# Fitting a nanobody to the mixed surface of YozA

The site on YozA, a protein from Chloroflexota, poses a problem of mixed chemistry. Its helices place leucine, methionine and aromatic side chains beside acidic ones, with a short loop nearby. A binder must cover the greasy parts without stranding polar groups that would otherwise be in water.

Target sequence: MMVKEEVNPNLSFEDAERMATTFKGLADPTRLKILAVLLQGDACVSELAERVQISQSAVSHQLRLLRHLRFVSARREGQQIIYHIDDEHIEDLFMQAYAHGKHMESVAEER

Starting nanobody: DVQLVESGGGLVQPGGSLRLSCAASESSFRIYLMAWYRQGPGEQRELVAVISSSGNSKYADSVKGRFTISRDNAKNMVYLLMSNLRPEDTAVYYCNRFLYTPWGQGTQVTVSS

Computed backbone of the complex, before any changes:
């Protein structure tokens, strides 16, 4: 018997798993610092290393993860590889997480 | 590098309104998060509002409901509409890329009777 499926009021396991992967990908201070620089403009590895104050090899490792998660992409410009934000939702997630952190700081200072 | 020029400041009475503008030079890269900051006399610079490239925004608690940030990506413009201004809103207002360090000249807003 073919019955119309009711709207499921619960978050599916598959959607929860994808969301968890996204948050795990963002749950690192160094990766967040790299994303902050990219949100200010596209950059190559040497620029990211300088701005974040870590080695170029460390930046490259973090960028491979961010590319795998599709948070960032790369393009070739001459002999340089330029990285940029690939997912506009990262802008909103970063902005909200930053704002939440500042709200929690303000609450702590009021105590 | 992107050049940002703030304008629209001035002297206004309490309860008044001003619209600040921020013109960005053309750039070969996209700027995703743009923000307005302000620095009052003897105070540290503080975030006022931030806006994403898709137009989503967040505000400092002190300005919620009174200020509106907006942007026009085609014109490389960012705006801050300030309503119901108070003396404590007196500050130099700066437009910048979110969390970017080099600052422009800013534009002075003075709210006094």
């Amino acid at each position: 018997m073919m019955v119309k499926e009711e709207v499921n009021p619960n978050l599916s396991f598959e959607d929860a798993e994808r969301m968890a992967t996204t948050f795990k990908g963002l749950a690192d201070p160094t990766r967040l610092k790299i994303l902050a620089v990219l949100l200010q403009g596209d950059a190559c590895v040497s620029e990211l290393a300088e701005r974040v104050q870590i080695s170029q090899s460390a930046v490259s490792h973090q960028l491979r993860l961010l590319r795998h998660l599709r948070f960032v992409s790369a393009r070739r410009e001459g002999q340089q590889i330029i990285y940029h934000i690939d997912d506009e939702h990262i802008e909103d997630l970063f902005m909200q997480a930053y704002a939440h952190g500042k709200h929690m700081e303000s609450v702590a200072e009021e105590r | 590098d992107v050049q940002l020029v703030e304008s629209g400041g001035g002297l206004v009475q309490p309860g008044g309104s001003l619209r600040l503008s921020c013109a960005a030079s053309e750039s070969s890269f996209r700027i995703y998060l743009m923000a307005w900051y302000r620095q009052g006399p003897g105070e540290q610079r503080e975030l006022v509002a931030v806006i994403s490239s898709s137009g989503n925004s967040k505000y400092a608690d002190s300005v919620k409901g009174r200020f509106t940030i907006s942007r026009d990506n085609a014109k490389n413009m960012v705006y801050l509409l300030m309503s119901n201004l108070r003396p404590e809103d007196t500050a130099v207002y700066y437009c910048n890329r979110f969390l970017y360090t080099p600052w422009g000249q800013g534009t002075q807003v003075t709210v006094s009777s």

Numbering runs sequentially along each chain and follows no antibody scheme. All structures and binding effects described here come from prediction, and none from a laboratory test.

At the start, the nanobody's CDR1 loop lies against the target's Leu39, Gly41 and Asp42. CDR2 meets target Glu91, Asp92 and Met95, while CDR3 reaches target Gln40, Phe94 and Tyr98. Each trial swaps residues in the baseline, the best design so far, and is compared with it.

## 1. Arg30Tyr + Leu33Tyr

Predicted binding is greatly reduced. In CDR1, Arg30 only grazes the target's loop, but Leu33 rests against target Leu39, Glu91 and Met95. A tyrosine may be too bulky and polar for that space, although the variant has no reliable pose and neither swap can be singled out.

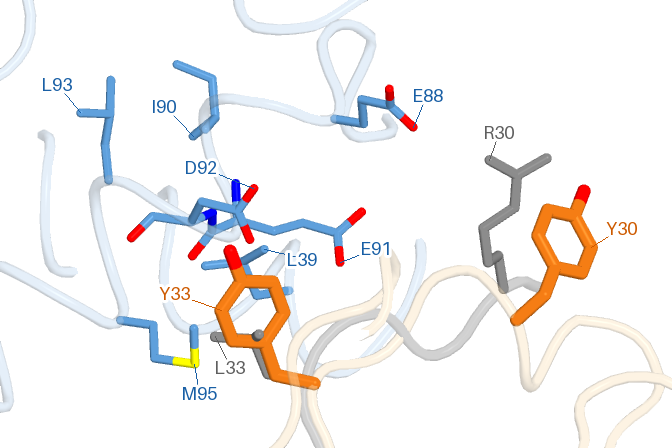
Leu33Tyr and Arg30Tyr overlaid on the earlier pose near target Leu39, Glu88, Glu91 and Met95, with old side chains gray, new ones orange and target residues blue. Throughout, dashed lines are the polar contacts of just the one model drawn; the text follows the consensus of the predictions, so the two can differ.

## 2. Arg30Pro + Phe98Tyr

This pair ranks far worse. The binder's Phe98, in CDR3, sits against target Phe94 and Tyr98, where an added hydroxyl might lack a partner. Proline could separately strain CDR1 by restricting its backbone. The model cannot place the variant with confidence, leaving both explanations open.

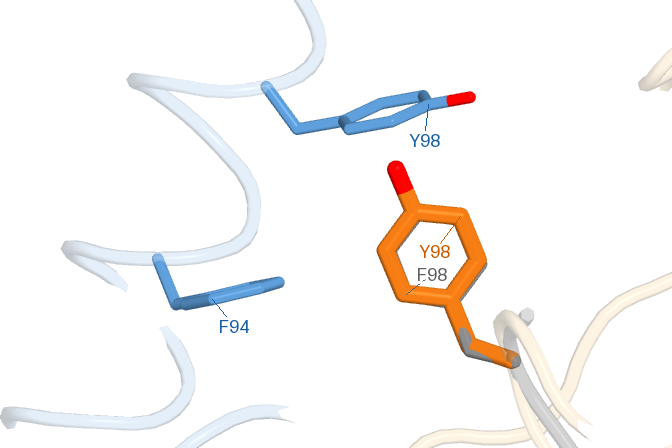
Phe98Tyr laid onto the earlier pose beside target Phe94 and Tyr98.

## 3. Ile51Leu + Tyr100Gln

Computed binding goes down. The binder's Ile51 hardly reaches target Met95, whereas its Tyr100 lies against target Gln40 and Arg51. An aromatic ring offers those long side chains a broad face that glutamine lacks. That may be the loss, but no dependable pose confirms it.

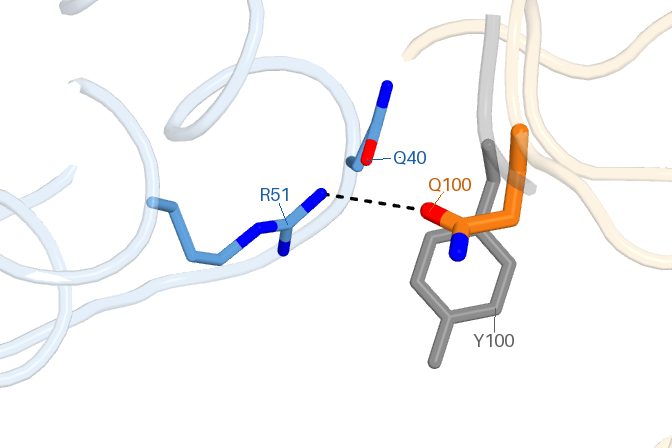
Tyr100Gln with target Gln40 and Arg51.

## 4. Ser52Thr + Ser57Ala

Predicted binding is improved, and both CDR2 swaps enter the baseline. Ser52 touches target Glu91 and hydrogen-bonds to target Asp92. Thr52 gives up that bond, keeps the glutamate contact and reaches target Met95, plausibly with its extra methyl group. Position 57 only brushes the methionine before and after. The contacts point to threonine, though the pairing prevents firm credit.

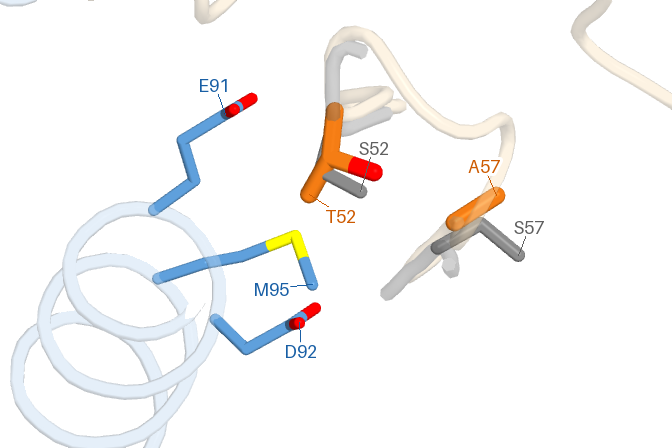
Ser52Thr and Ser57Ala near target Glu91, Asp92 and Met95.

## 5. Leu33Ile + Asn56Ser

These swaps are predicted to impair binding severely, and no credible pose emerges. In the baseline, Leu33 contacts target Leu39 and Glu91 and shares a backbone hydrogen bond with that leucine. Isoleucine is equally greasy but branches nearer the backbone, which may spoil the fit. Serine may also be too short to keep Asn56's hydrogen bond to target Asp92.

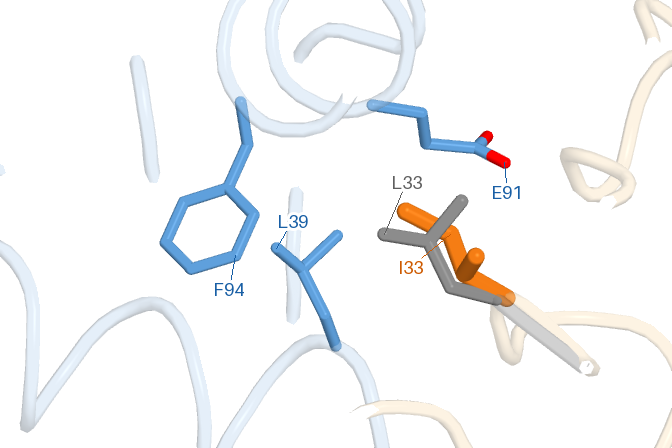
Leu33Ile superimposed on the earlier pose among target Leu39, Glu91 and Phe94.

## 6. Leu33His

On its own, this swap ranks far worse. A flat, polar ring replaces the aliphatic side chain lying against target Leu39 and Glu91, and the complex no longer settles into a trustworthy pose. Together with the tyrosine and isoleucine variants, this suggests that position 33 needs leucine's shape as well as its hydrophobicity.

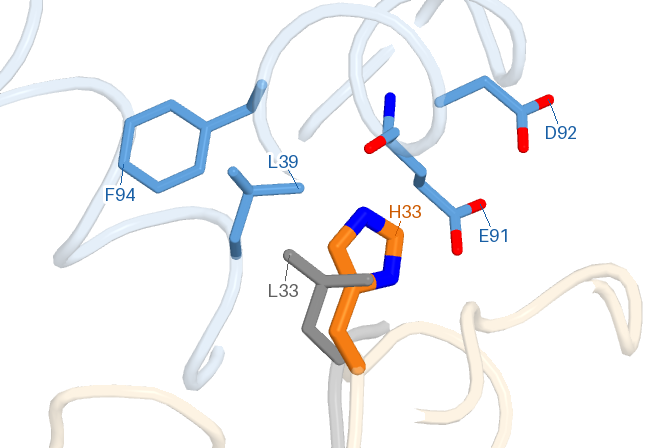
Leu33His overlaid on the earlier pose near target Leu39, Glu91, Asp92 and Phe94.

## 7. Ala57Tyr + Phe98Leu

Predicted binding is reduced. Leucine removes the binder's ring from beside target Phe94 and Tyr98, and may cover them less well. Tyrosine adds considerable bulk where Ala57 just skims target Met95. With the pose uncertain, either swap could be responsible.

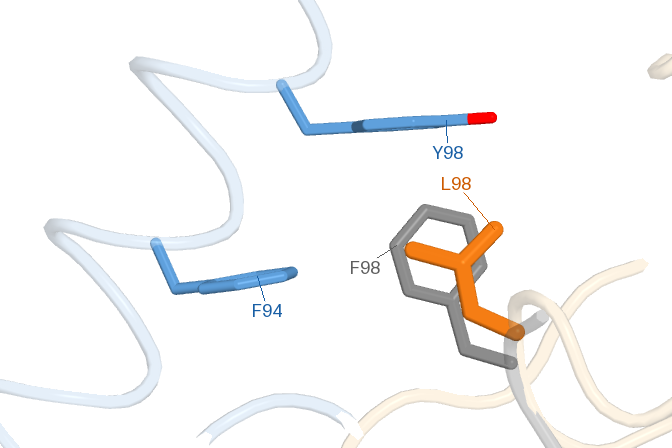
Phe98Leu next to target Phe94 and Tyr98.

## 8. Phe29His + Thr52Arg

Computed binding falls sharply, and the variant has no convincing placement. Histidine makes the ring lying on target Gly41 and Asp42 more polar. Arginine might seem a natural partner for the acidic helix, but Thr52 fits against target Glu91 and Met95, where a long side chain may have no room.

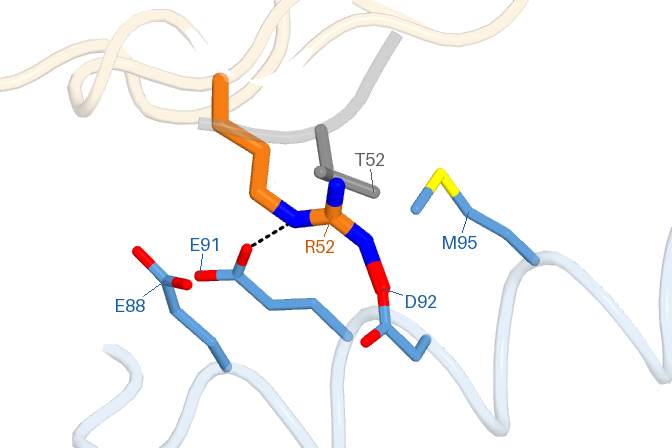
Thr52Arg among target Glu88, Glu91, Asp92 and Met95.

## 9. Lys58Val

The variant ranks better and becomes the baseline. In CDR2, Lys58 stretches across target Met95, Gln96 and Ala99, while valine keeps only the methionine contact. A compact nonpolar group probably suits this spot better than a flexible, charged one. CDR1 also adjusts: Tyr32 trades a hydrogen bond to the backbone of target Ile85 for one to target Asp42, and Phe29 loses touch with that aspartate.

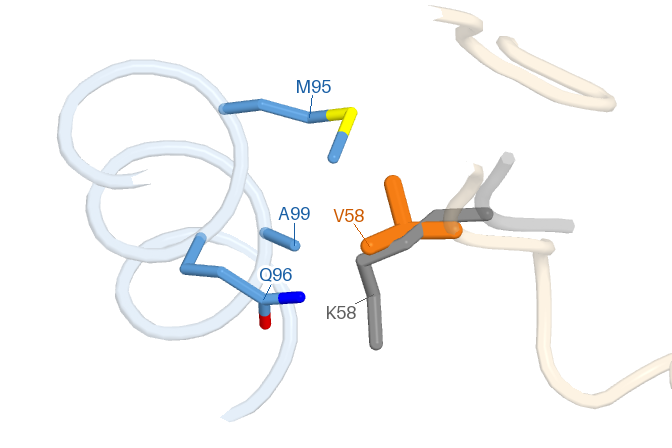
Lys58Val facing target Met95, Gln96 and Ala99.

## 10. Ile31Phe + Ile51His

Predicted binding is reduced. The binder's Ile31 lightly touches target Leu39 and Gln40, and its Ile51 grazes target Met95, but neither replacement makes a lasting contact. Although Leu33 gains the methionine, both it and Tyr32 lose their backbone hydrogen bonds to target Leu39. The isoleucines may help shape the binding loops from behind.

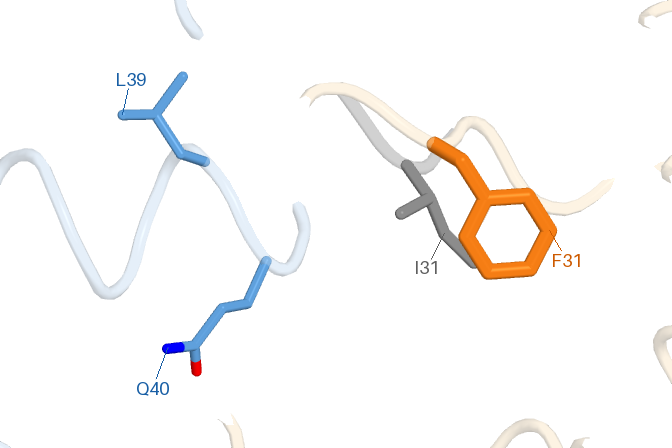
Ile31Phe near target Leu39 and Gln40.

## 11. Leu99Phe

Computed binding goes down. Like the leucine it replaces in CDR3, phenylalanine contacts target Phe94 and Tyr98 and bonds through its backbone to target Gln40. The losses appear in CDR1, where Tyr32 and Leu33 lose their backbone bonds to target Leu39, and Tyr32 its bond to target Asp42. The larger ring may nudge the binder out of register.

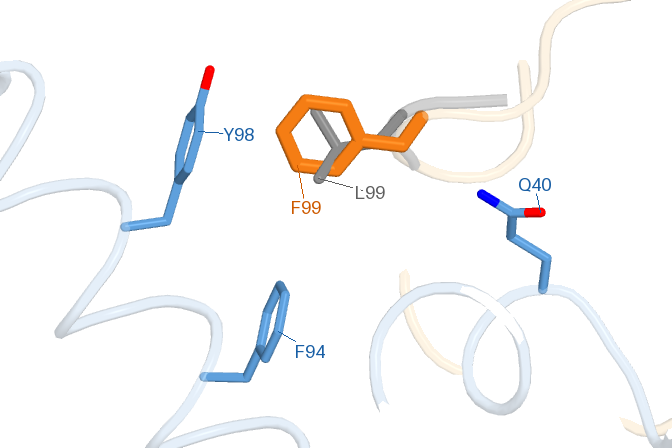
Leu99Phe with target Gln40, Phe94 and Tyr98.

## 12. Phe29Ser + Ser54Asn

This pair is predicted to improve binding, and both swaps are carried forward. Phe29 touches only target Gly41, whereas Ser29 also contacts target Asp42 and hydrogen-bonds to its backbone. A small polar residue seems well matched to this loop. Position 54 stays peripheral, moving from near target Glu88 toward Glu91 and Asp92.

Elsewhere, Arg30 gains a salt bridge to target Glu88, Leu33 shifts from target Leu39 to Met95, losing its backbone bond, and Tyr32 releases target Asp42. The gain cannot be divided between the swaps.

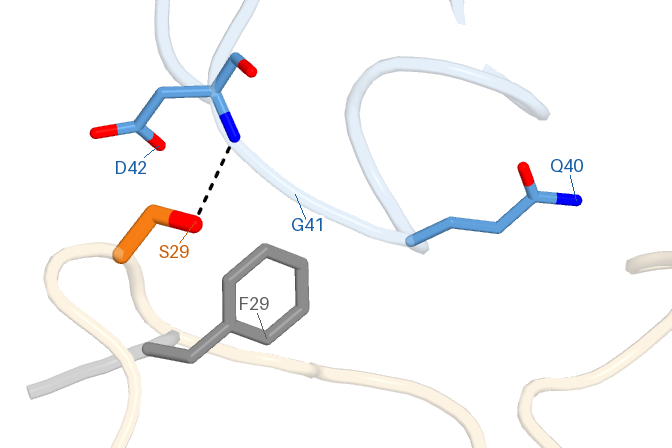
Phe29Ser beside target Gln40, Gly41 and Asp42.

## 13. Tyr32Leu + Ala57Met

Predicted binding is much reduced. Leu32 keeps tyrosine's contacts with target Leu39, Ile85 and Glu91, but not its backbone bond to Leu39. Met57 reaches target Met95 no better than alanine. Leu33 slides back from target Met95 to Leu39, Arg30's salt bridge breaks, and Thr52 loses a contact it has acquired with target Asp92. Tyrosine may be what holds CDR1 in position, though it is not tested alone.

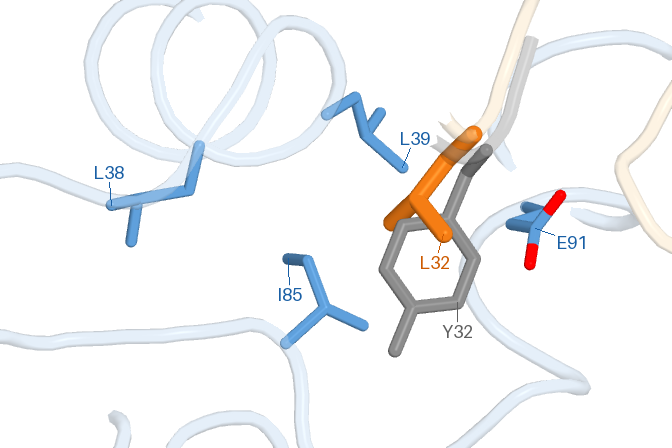
Tyr32Leu among target Leu38, Leu39, Ile85 and Glu91.

## 14. Ser28Arg + Leu33Pro

The design ranks far worse. Position 28 makes no stable contact in either form. Pro33 keeps target Glu91 and Met95 and adds Leu39, but the whole pose moves. Arg30 leaves target Glu88 for Asp42 and the backbone of Leu38, Ser29 loses its packing on target Asp42, and Tyr32 meets target Gln40 while losing its backbone bond to Leu39. Proline's rigid ring probably distorts CDR1, and the new contacts do not compensate.

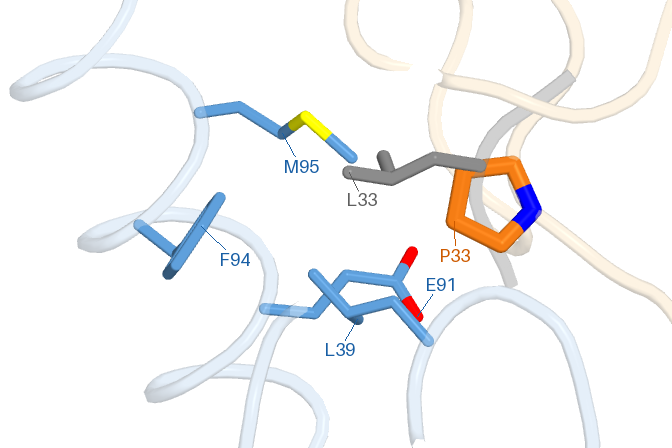
Leu33Pro near target Leu39, Glu91, Phe94 and Met95.

## 15. Asn54Ser + Val58Asn

Computed binding drops. Val58 by now touches target Met95 and Ala99, while asparagine keeps only the methionine. As with lysine, a polar group appears less suited to this patch. Position 54, restored to serine, remains marginal, so its share is unclear. Arg30 also loses target Glu88, and Leu33 loses target Met95.

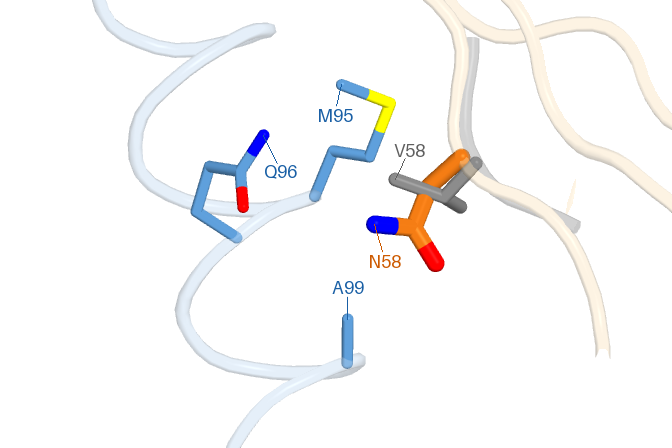
Val58Asn opposite target Met95, Gln96 and Ala99.

## 16. Arg97His + Phe98Leu

Together these CDR3 swaps are predicted to impair binding badly. His97 still touches target Gln40 but lacks arginine's hydrogen bond to its backbone, perhaps for want of reach. Leu98 keeps its backbone bond and its contact with target Tyr98, but loses target Phe94. The binder's Leu99 also loses Phe94, along with its bond to target Gln40. Leu33 picks up the phenylalanine, apparently without making up for the loosened CDR3.

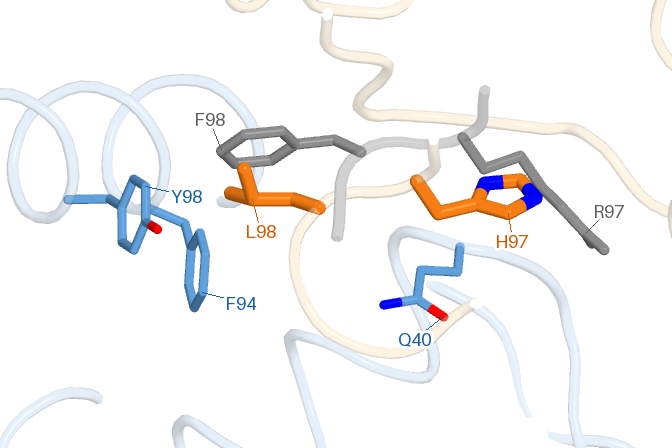
Arg97His and Phe98Leu with target Gln40, Phe94 and Tyr98.

## 17. Thr52Arg

Predicted binding is greatly reduced, and no reliable pose remains. Thr52 nestles against target Glu91, Asp92 and Met95. Tested alone, arginine is enough to cause a loss like that in trial 8. Since serine and threonine are both accommodated, lack of space probably outweighs any attraction to the acids.

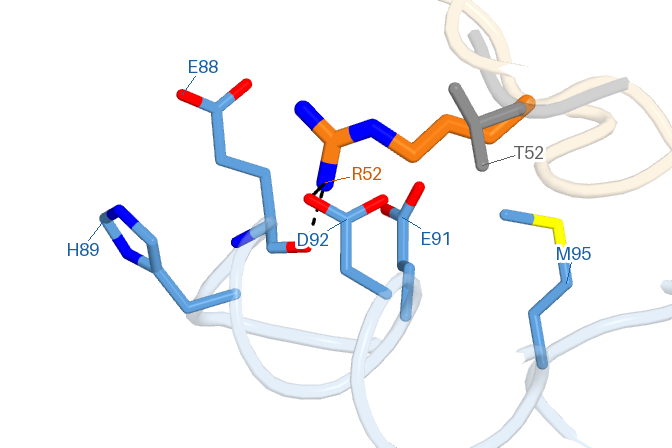
Thr52Arg near target Glu88, His89, Glu91, Asp92 and Met95.

## 18. Ser53Gly + Phe98Leu

This combination ranks far worse. Ser53 hydrogen-bonds to target Glu91 through both backbone and hydroxyl, and glycine keeps only the backbone bond. Leu98 again gives up target Phe94, which Leu33 picks up, and Arg30's salt bridge disappears. Each swap removes a plausible support, but their separate costs are unknown.

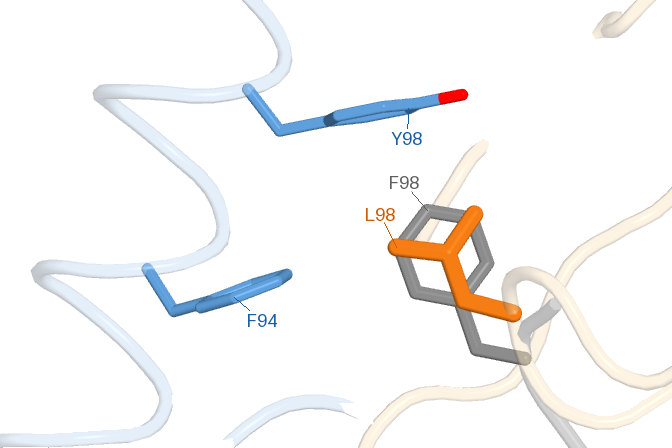
Phe98Leu alongside target Phe94 and Tyr98.

## What the predictions favor at this site

The best design overall comes from trial 12 and carries Phe29Ser + Ser52Thr + Ser54Asn + Ser57Ala + Lys58Val. It ranks far better than the starting nanobody, with moderate confidence in the predicted interface.

Final sequence: DVQLVESGGGLVQPGGSLRLSCAASESSSRIYLMAWYRQGPGEQRELVAVITSNGNAVYADSVKGRFTISRDNAKNMVYLLMSNLRPEDTAVYYCNRFLYTPWGQGTQVTVSS

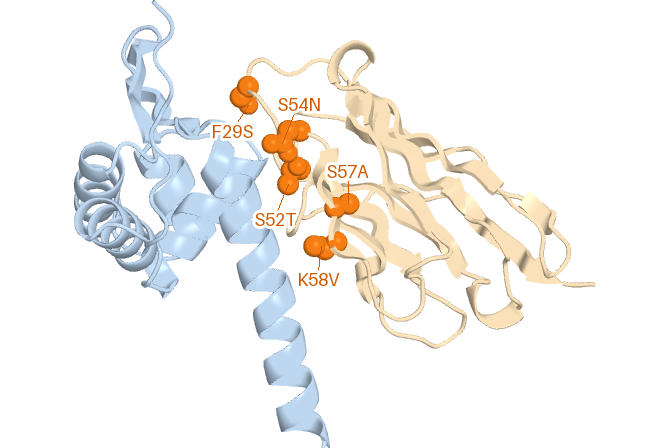
The final complex, with the target pale blue, the binder pale orange and side chains that differ from the start as orange spheres.

Around target Met95, the predictions favor compact, largely nonpolar packing from binder Leu33, Val50, Thr52 and Val58. Along the neighboring acids, they favor short hydrogen-bond donors: Ser53 for target Glu91 and Asn56 for target Asp92. In CDR1, small polar Ser29 meets the target's Gly41 and Asp42, Arg30 pairs with target Glu88, and aromatic Tyr32 covers target Leu39 and Ile85.

CDR3 is best left as it starts. Arg97 and the backbones of Phe98 and Leu99 bond to target Gln40, those two hydrophobic side chains cover target Phe94 and Tyr98, and Tyr100 lies against target Gln40 and Arg51.

The clearest swaps to avoid, each tested alone, are histidine at binder position 33, arginine at 52 and phenylalanine at 99, and valine is preferred to lysine at 58. Paired swaps argue more tentatively against other replacements for Leu33, any change to Phe98, and bulk at 57. Throughout, the predictions favor side chains that fit the available space and preserve the backbone hydrogen bonds from Tyr32 and CDR3 to target Leu39 and Gln40.